# Interface swaps in a nanobody designed against a Sphingomonas PqqD family protein

An aspartate stood out on the helical face of the target, a PqqD family protein from Sphingomonas, placing a negative charge near the phenylalanines of a neighboring strand. A nanobody directed at this site was varied in successive mutants, each compared with the best design so far, termed the parent sequence. All structures and effects were computed rather than determined by experiment.

Target sequence: MPAAMASIRYVRAKELLEAKLGDELVALDVEGGHCFGFNAVAADIWQLLDRPIAFDALHHALTGQYEVDADECRAELRSCLADLEAQGLVRIVSGDG

Starting nanobody: QVQLQESGGGVVGPGGSLRLACAFSGRTLNIAAVAWFRQTPGEERDFVAAIFRFGFITSYGDFVEGRFTITRDNAKNTVNLQMNFLKPEDTADYYCAASDSSRIEDPDYYWGQGTQVTVSS

Co-folded model of the target and the binder:
């Protein structure tokens, strides 16, 4: 149950040791002992998450950059964010703005 | 239910390569994650690699050290593990597992039968 009327935003929950591999990203979670691979789309999402950002802003940035169906992009973005949250890489914050 | 079948195991010399495949069938639309684990006799299963529903993100155990690559082919309902620069320490039974959750350490995985990888000196 939501506790507030404020918009929900997403932000990185961890600092990773990152290396670019073309348009993709390889990242090491030293504390967790996992190495992550982000494809080009996930790497772009990860870059946008360095500051709190709302879902609709992420969706707008991706549909402006990639020629994709808006509803398909929304479904894939939701899945990507859920995957990142489950790995402890992204957290949800409340706030105006 | 989801059914999983591993293939591609075998015997290889140190520094060699193998490609494992996991074919999954049944109700596959709910699968959020597919992972590989490995196990040696008398030890717990070690996480090797995972790939998530749309393939945007992959995860690897630290012992992989960039040597393995997990990929997903949704058209063929398969997940592949390319293993390069194999070491004797990589000798194990390799299991494919699927989950409707993105949690890597989810106890409700559907498991395959396993495929043996032997790296002999």

Numbering was sequential along each chain, not by an antibody scheme. All swaps were in the binder, and target residues are identified as such.

## The helical face and the adjoining strand

The predicted interaction of the p.Ser102Trp mutant lost strength against the parent sequence. In CDR3, Ser102 had hydrogen-bonded to target Asp83 and, through its backbone, to target Gln87. The mutant could not be placed reliably, perhaps because a bulky indole suited this polar spot poorly.

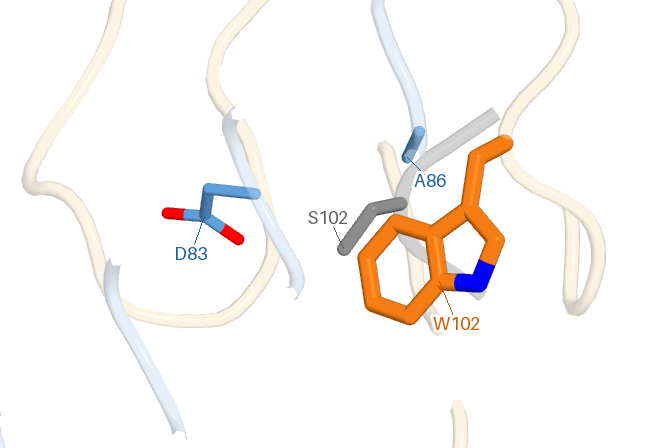
The p.Ser102Trp swap beside target Asp83 and Ala86, with the old side chain gray, the new one orange and target residues blue. Only one of the repeated predictions is pictured each time, with dashes for its possible hydrogen bonds; some don't hold up in repeat predictions, and the text doesn't count them.

Modeling suggested that p.Ile57Tyr greatly loosened binding. Ile57, in CDR2, had rested against target Phe38 and Leu84. No dependable pose emerged, but this hydrophobic patch may have been too confined for a phenol ring.

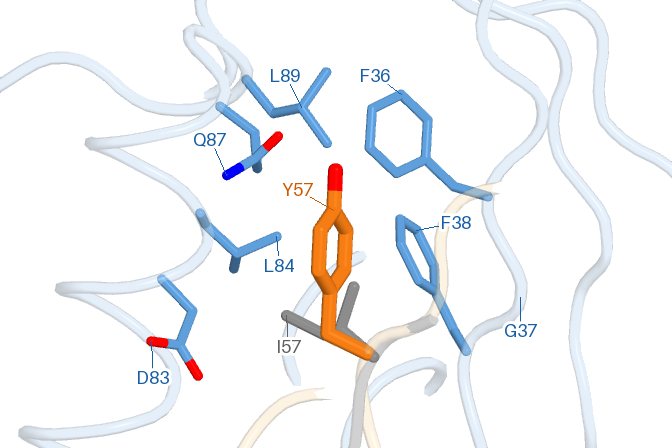
The p.Ile57Tyr mutant laid onto the parent pose, near target Phe36, Phe38 and Leu84.

For p.Phe56Met, the prediction was that binding improved greatly. This CDR2 position kept its backbone hydrogen bond to target Asn39 and its packing against target Asn39, Val41 and Cys80, while trading target Glu76 for Ala42. The flexible thioether probably fitted this largely nonpolar recess better than a rigid ring. The swap was carried forward.

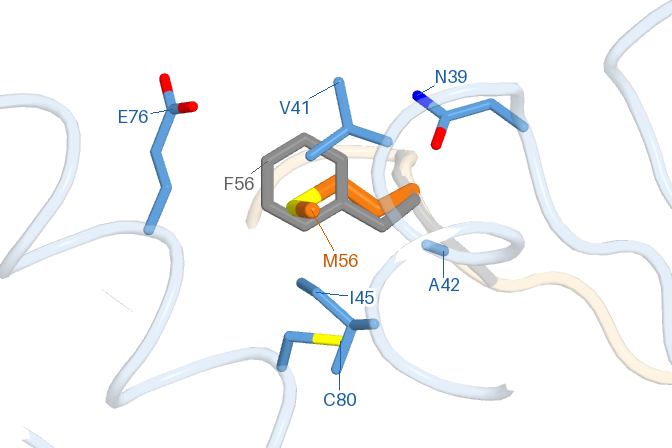
The p.Phe56Met swap among target Asn39, Val41, Ala42, Glu76 and Cys80.

Following p.Val34Met, p.Ile57Leu and p.Ser102Arg, the nanobody was predicted to bind more strongly. Leu57 retained target Phe38 and Leu84, left Cys80, and reached Phe36 and Asp83. Arg102 formed a salt bridge with target Asp83, hydrogen-bonded to target Ser79 and lay against target Ala82. Met34, in CDR1, made no lasting contact. Charge pairing and a better aliphatic fit were both plausible causes, and all three swaps entered the parent sequence.

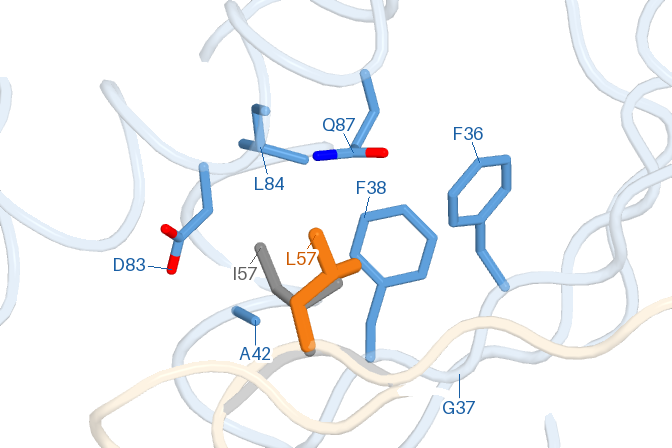
The p.Ile57Leu swap near target Phe36, Phe38, Asp83 and Leu84.

With p.Ala33Leu, p.Phe52Trp and p.Ser59Lys installed, the nanobody was predicted to be a superior binder. In CDR2, Trp52 covered target Asp83 and Gln87, as phenylalanine had. Lys59 gave up serine's hydrogen bond to target His34 but lay along target His34 and Phe36 and bonded to target Gln87, possibly helping to bridge strand and helix. Leu33, in CDR1, had no stable contact. In the framework, Tyr60 gained a backbone hydrogen bond to target His34, while Phe47 and Asp62 lost their contacts. All three swaps were kept.

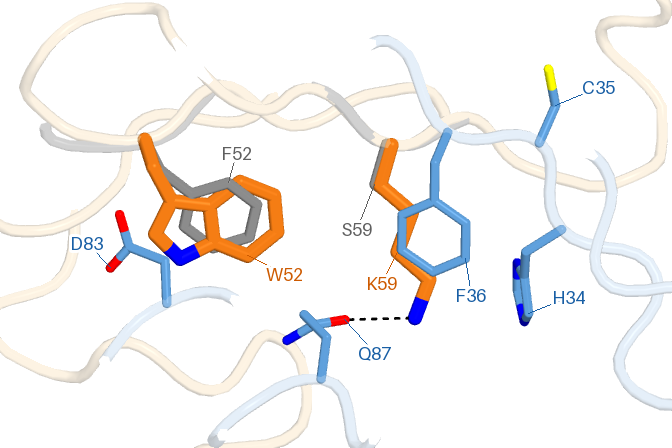
The p.Ser59Lys and p.Phe52Trp swaps near target His34, Phe36, Asp83 and Gln87.

## The CDR2 core and its CDR3 flank

The modeled interaction of the mutant carrying p.Met56Ser, p.Leu57Phe and p.Lys59Ser lost considerable strength. Ser56 kept the backbone bond but none of methionine's packing, and Ser59 no longer reached target Gln87. Phe57 extended to target Gln87 and Leu89, which apparently did not compensate.

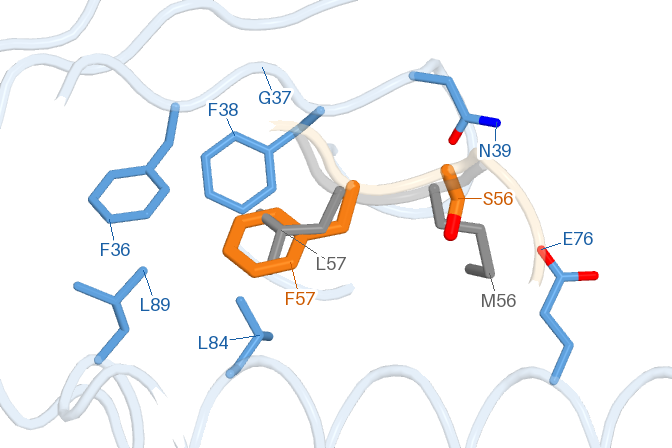
The p.Leu57Phe and p.Met56Ser swaps near target Phe38, Asn39, Leu84 and Leu89.

The modeled complex suggested that p.Trp52Ser, p.Arg102Ser and p.Glu105Asp loosened binding sharply. Ser52 only grazed target Asp83, while Ser102 hydrogen-bonded to it without the salt bridge or the bonds to target Ser79. Position 105, in CDR3, made no steady contact in either form. Reduced coverage of the helix was the likely cost.

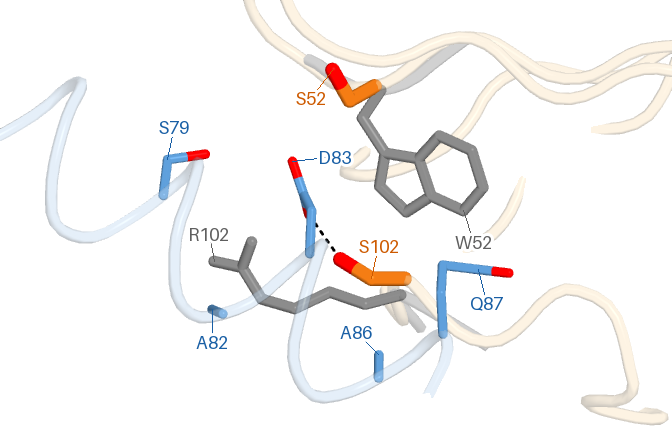
The p.Arg102Ser and p.Trp52Ser swaps near target Ser79, Asp83 and Gln87.

For p.Phe54Tyr, p.Thr58Tyr and p.Ile104Ala, predicted binding deteriorated greatly. In CDR2, Tyr54 still met target Glu76 and Ser79. Tyr58 kept its backbone pairing with target Gly37 and gained contacts with target Glu24 and Phe38, but lost threonine's side-chain bond to that glycine. Position 104, in CDR3, remained marginal. Lys59 lost its bond to target Gln87 and Tyr60 its bond to target His34, so the larger ring at 58 may have disturbed its neighbors.

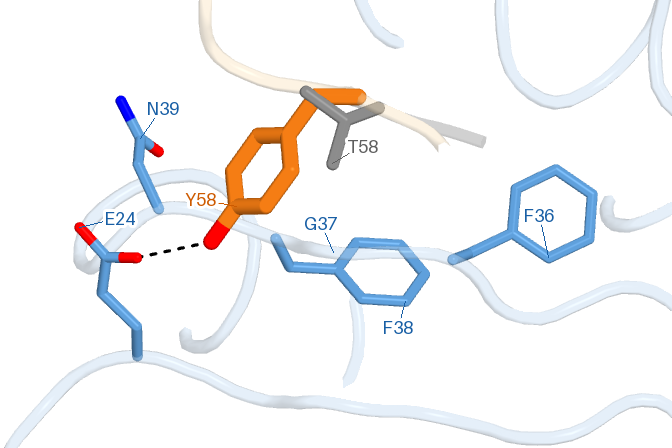
The p.Thr58Tyr swap near target Glu24, Gly37 and Phe38.

Following p.Gly55Leu, the nanobody was expected to bind far more weakly. Gly55, in CDR2, had merely brushed target Asn39, and the mutant had no trustworthy pose. The loop may have needed glycine's small size or backbone freedom.

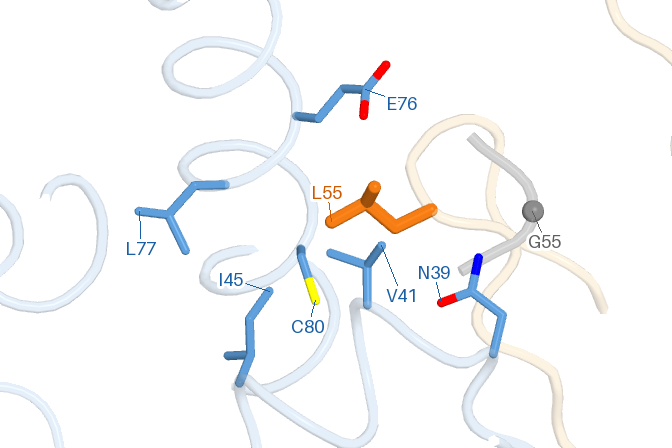
The p.Gly55Leu mutant laid onto the parent pose, near target Asn39, Val41, Glu76 and Cys80.

With p.Phe54Gln, p.Lys59Val and p.Arg102Lys installed, the nanobody was modeled as a far inferior binder. Gln54 scarcely reached the helix, and Val59 could not hydrogen-bond to target Gln87. Lys102 preserved the salt bridge to target Asp83 but not the bonds to target Ser79 and Gln87. Charge pairing alone seemed insufficient to offset these losses.

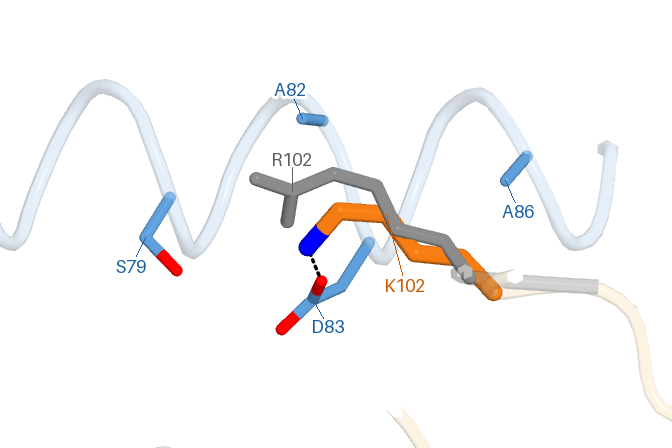
The p.Arg102Lys swap near target Ser79, Ala82 and Asp83.

## The CDR2 turn and the rim of the site

The computed interaction of the mutant bearing p.Gly55Arg, p.Arg103Lys and p.Ile104Leu lost much of its strength. Arg55 made a backbone hydrogen bond to target Asn39. In CDR3, Lys103 lost faint contacts with target Ala86 and Gln87, and Leu104 stayed peripheral. Tyr60 lost its bond to target His34. These modest changes did not explain so large a drop.

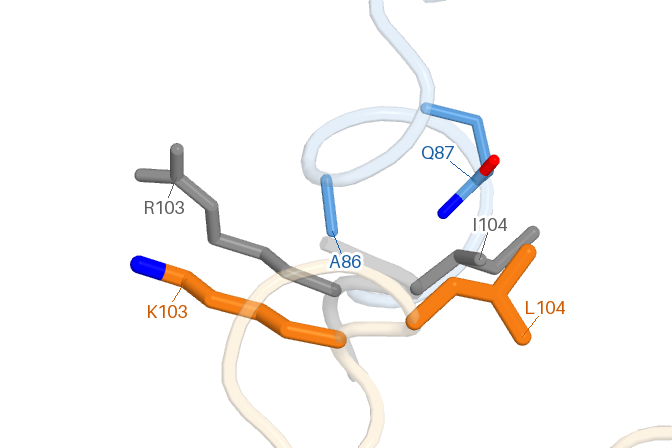
The p.Arg103Lys and p.Ile104Leu swaps near target Ala86 and Gln87.

The model suggested that p.Trp52Val, p.Phe54Ser and p.Thr58Ser loosened binding. Val52 retained target Asp83 but not Gln87, and Ser54 left the helix. Ser58 reproduced threonine's bonds to target Gly37, making the missing aromatic surfaces the likelier cause.

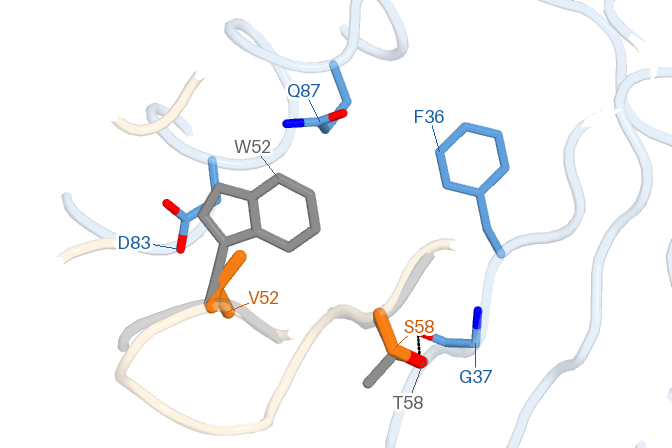
The p.Thr58Ser and p.Trp52Val swaps near target Gly37, Asp83 and Gln87.

For p.Trp52Gly, p.Gly55Asp and p.Ile104Val, computed binding deteriorated severely. The complex was too uncertain for new contacts to be assigned. Removing the indole from target Asp83 and Gln87 could have contributed, as could replacing glycine with an acid near an acidic helix.

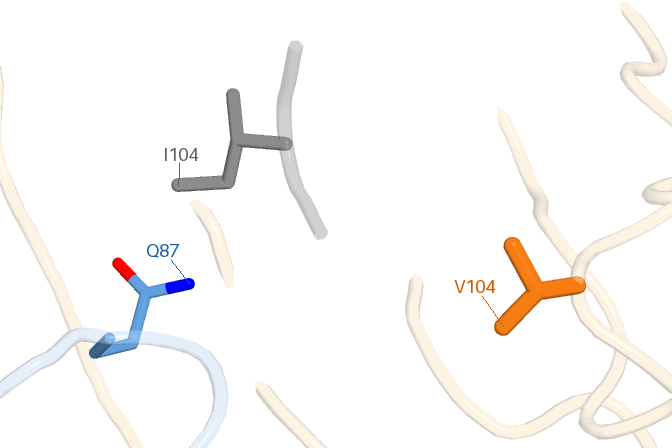
The p.Ile104Val swap near target Gln87, with the mutant laid onto the parent pose.

Following p.Gly55Ser, the nanobody was predicted to bind much more weakly. Ser55 gained packing against target Cys80 and Asp83 and hydrogen-bonded to the latter. However, Met56 lost its backbone bond and packing with target Asn39, and Phe54 lost target Glu76. Even a small side chain appeared to displace the loop, consistent with the other Gly55 replacements.

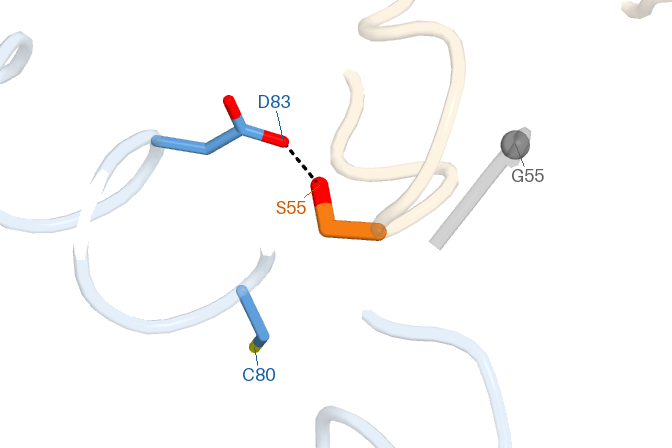
The p.Gly55Ser swap near target Cys80 and Asp83, with the parent binder laid onto the new pose.

## The hydrophobic surface between strand and helices

With p.Leu57Asn, p.Lys59Met and p.Arg102Met installed, the nanobody was expected to be a much poorer binder. No reliable placement was obtained. The swaps put an amide where leucine had met nonpolar residues and removed the charged groups that had engaged target Gln87 and Asp83, any of which might have mattered.

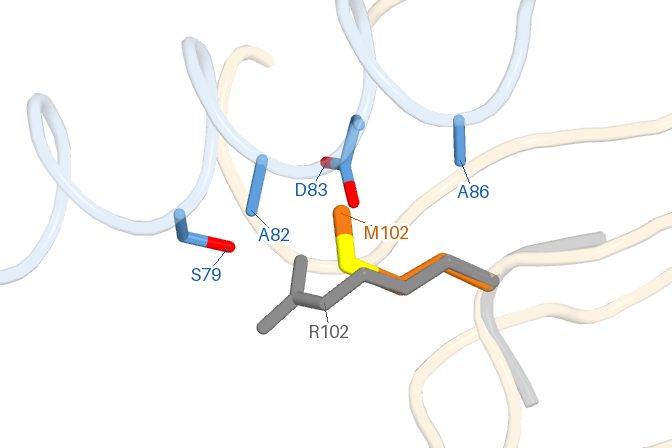
The p.Arg102Met swap near target Ser79, Ala82 and Asp83, with the mutant laid onto the parent pose.

The predicted interaction of the mutant with p.Phe54Met, p.Leu57Val and p.Ile104Met lost strength. Met54 maintained contact with target Glu76 and Ser79, and Met104 only skimmed target Gln87. Val57 held target Phe38 and Leu84 but lost Phe36 and Asp83, suggesting that it was too short. Arg102 also lost its bond to the side chain of target Ser79.

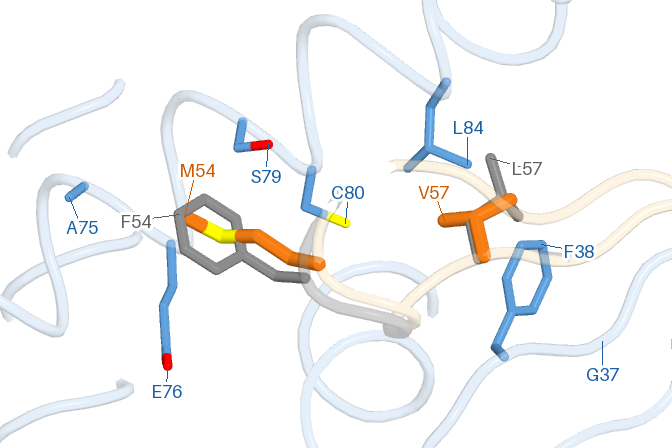
The p.Leu57Val and p.Phe54Met swaps near target Phe38, Glu76, Ser79 and Leu84.

Modeling suggested that p.Leu57Lys, p.Lys59Trp and p.Arg102Lys loosened binding greatly. The pose was uncertain, so new contacts could not be read. Burying a charge where Leu57 had met target Phe36, Phe38 and Leu84 was one plausible penalty.

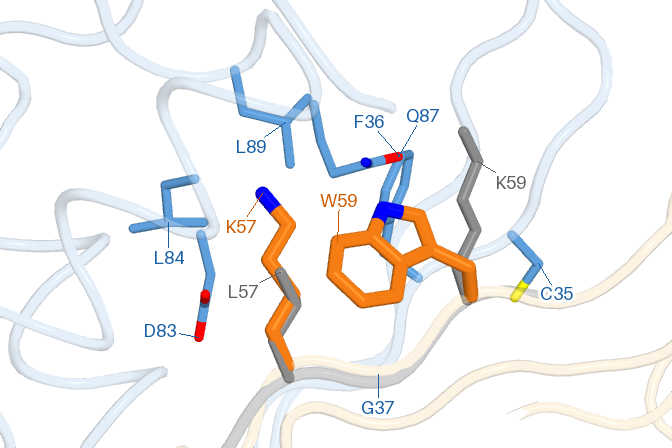
The p.Lys59Trp and p.Leu57Lys swaps near target Phe36, Leu84 and Gln87, with the mutant laid onto the parent pose.

For p.Leu29Ser, p.Met56Trp and p.Lys59Ser, the prediction was that binding deteriorated. Position 29, in CDR1, had no stable contact before or after. Trp56 reached target Ile45, Glu76 and Leu77 but, like the original phenylalanine, missed target Ala42. Ser59 lacked lysine's bond to target Gln87, and Tyr60 lost its bond to target His34. Broader contact evidently did not ensure a better fit.

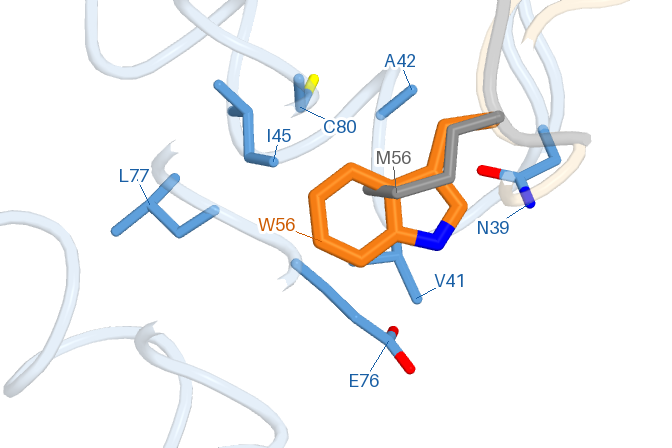
The p.Met56Trp swap among target Val41, Ala42, Ile45, Leu77 and Cys80.

## The interface as a whole

The best design carried p.Ala33Leu, p.Val34Met, p.Phe52Trp, p.Phe56Met, p.Ile57Leu, p.Ser59Lys and p.Ser102Arg. Its interface was modeled with confidence, and its predicted binding far exceeded that of the starting nanobody.

Final sequence: QVQLQESGGGVVGPGGSLRLACAFSGRTLNIALMAWFRQTPGEERDFVAAIWRFGMLTKYGDFVEGRFTITRDNAKNTVNLQMNFLKPEDTADYYCAASDSRRIEDPDYYWGQGTQVTVSS

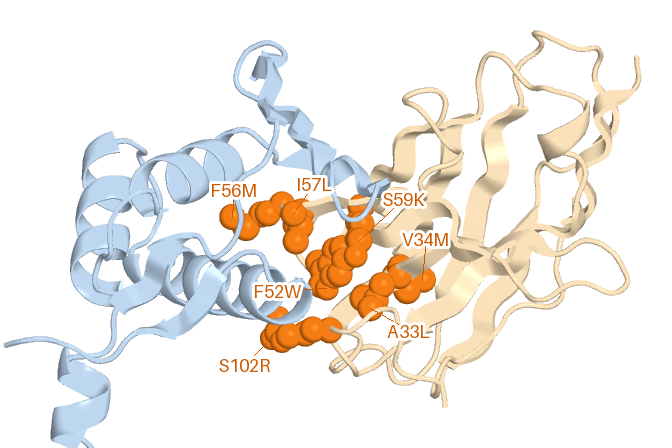
The final complex, with the target pale blue, the binder pale orange and side chains that differ from the start as orange spheres.

The predictions favored a binder whose backbone at positions 56, 58 and 60 paired with target Asn39, Gly37 and Cys35, supported by glycine at 55 and a small hydroxyl side chain at 58. They favored flexible, medium-sized hydrophobic residues at the center: methionine at 56, the only gain isolated by a single swap, and leucine at 57. On evidence from combined swaps, they also favored aromatics at 52 and 54 against the helix, lysine at 59 reaching target Gln87, and arginine at 102 engaging target Asp83 and Ser79. They disfavored every tested replacement of Gly55, tyrosine at 57 and tryptophan at 102, along with combinations that made the hydrophobic center polar or shortened the side chains covering the helix.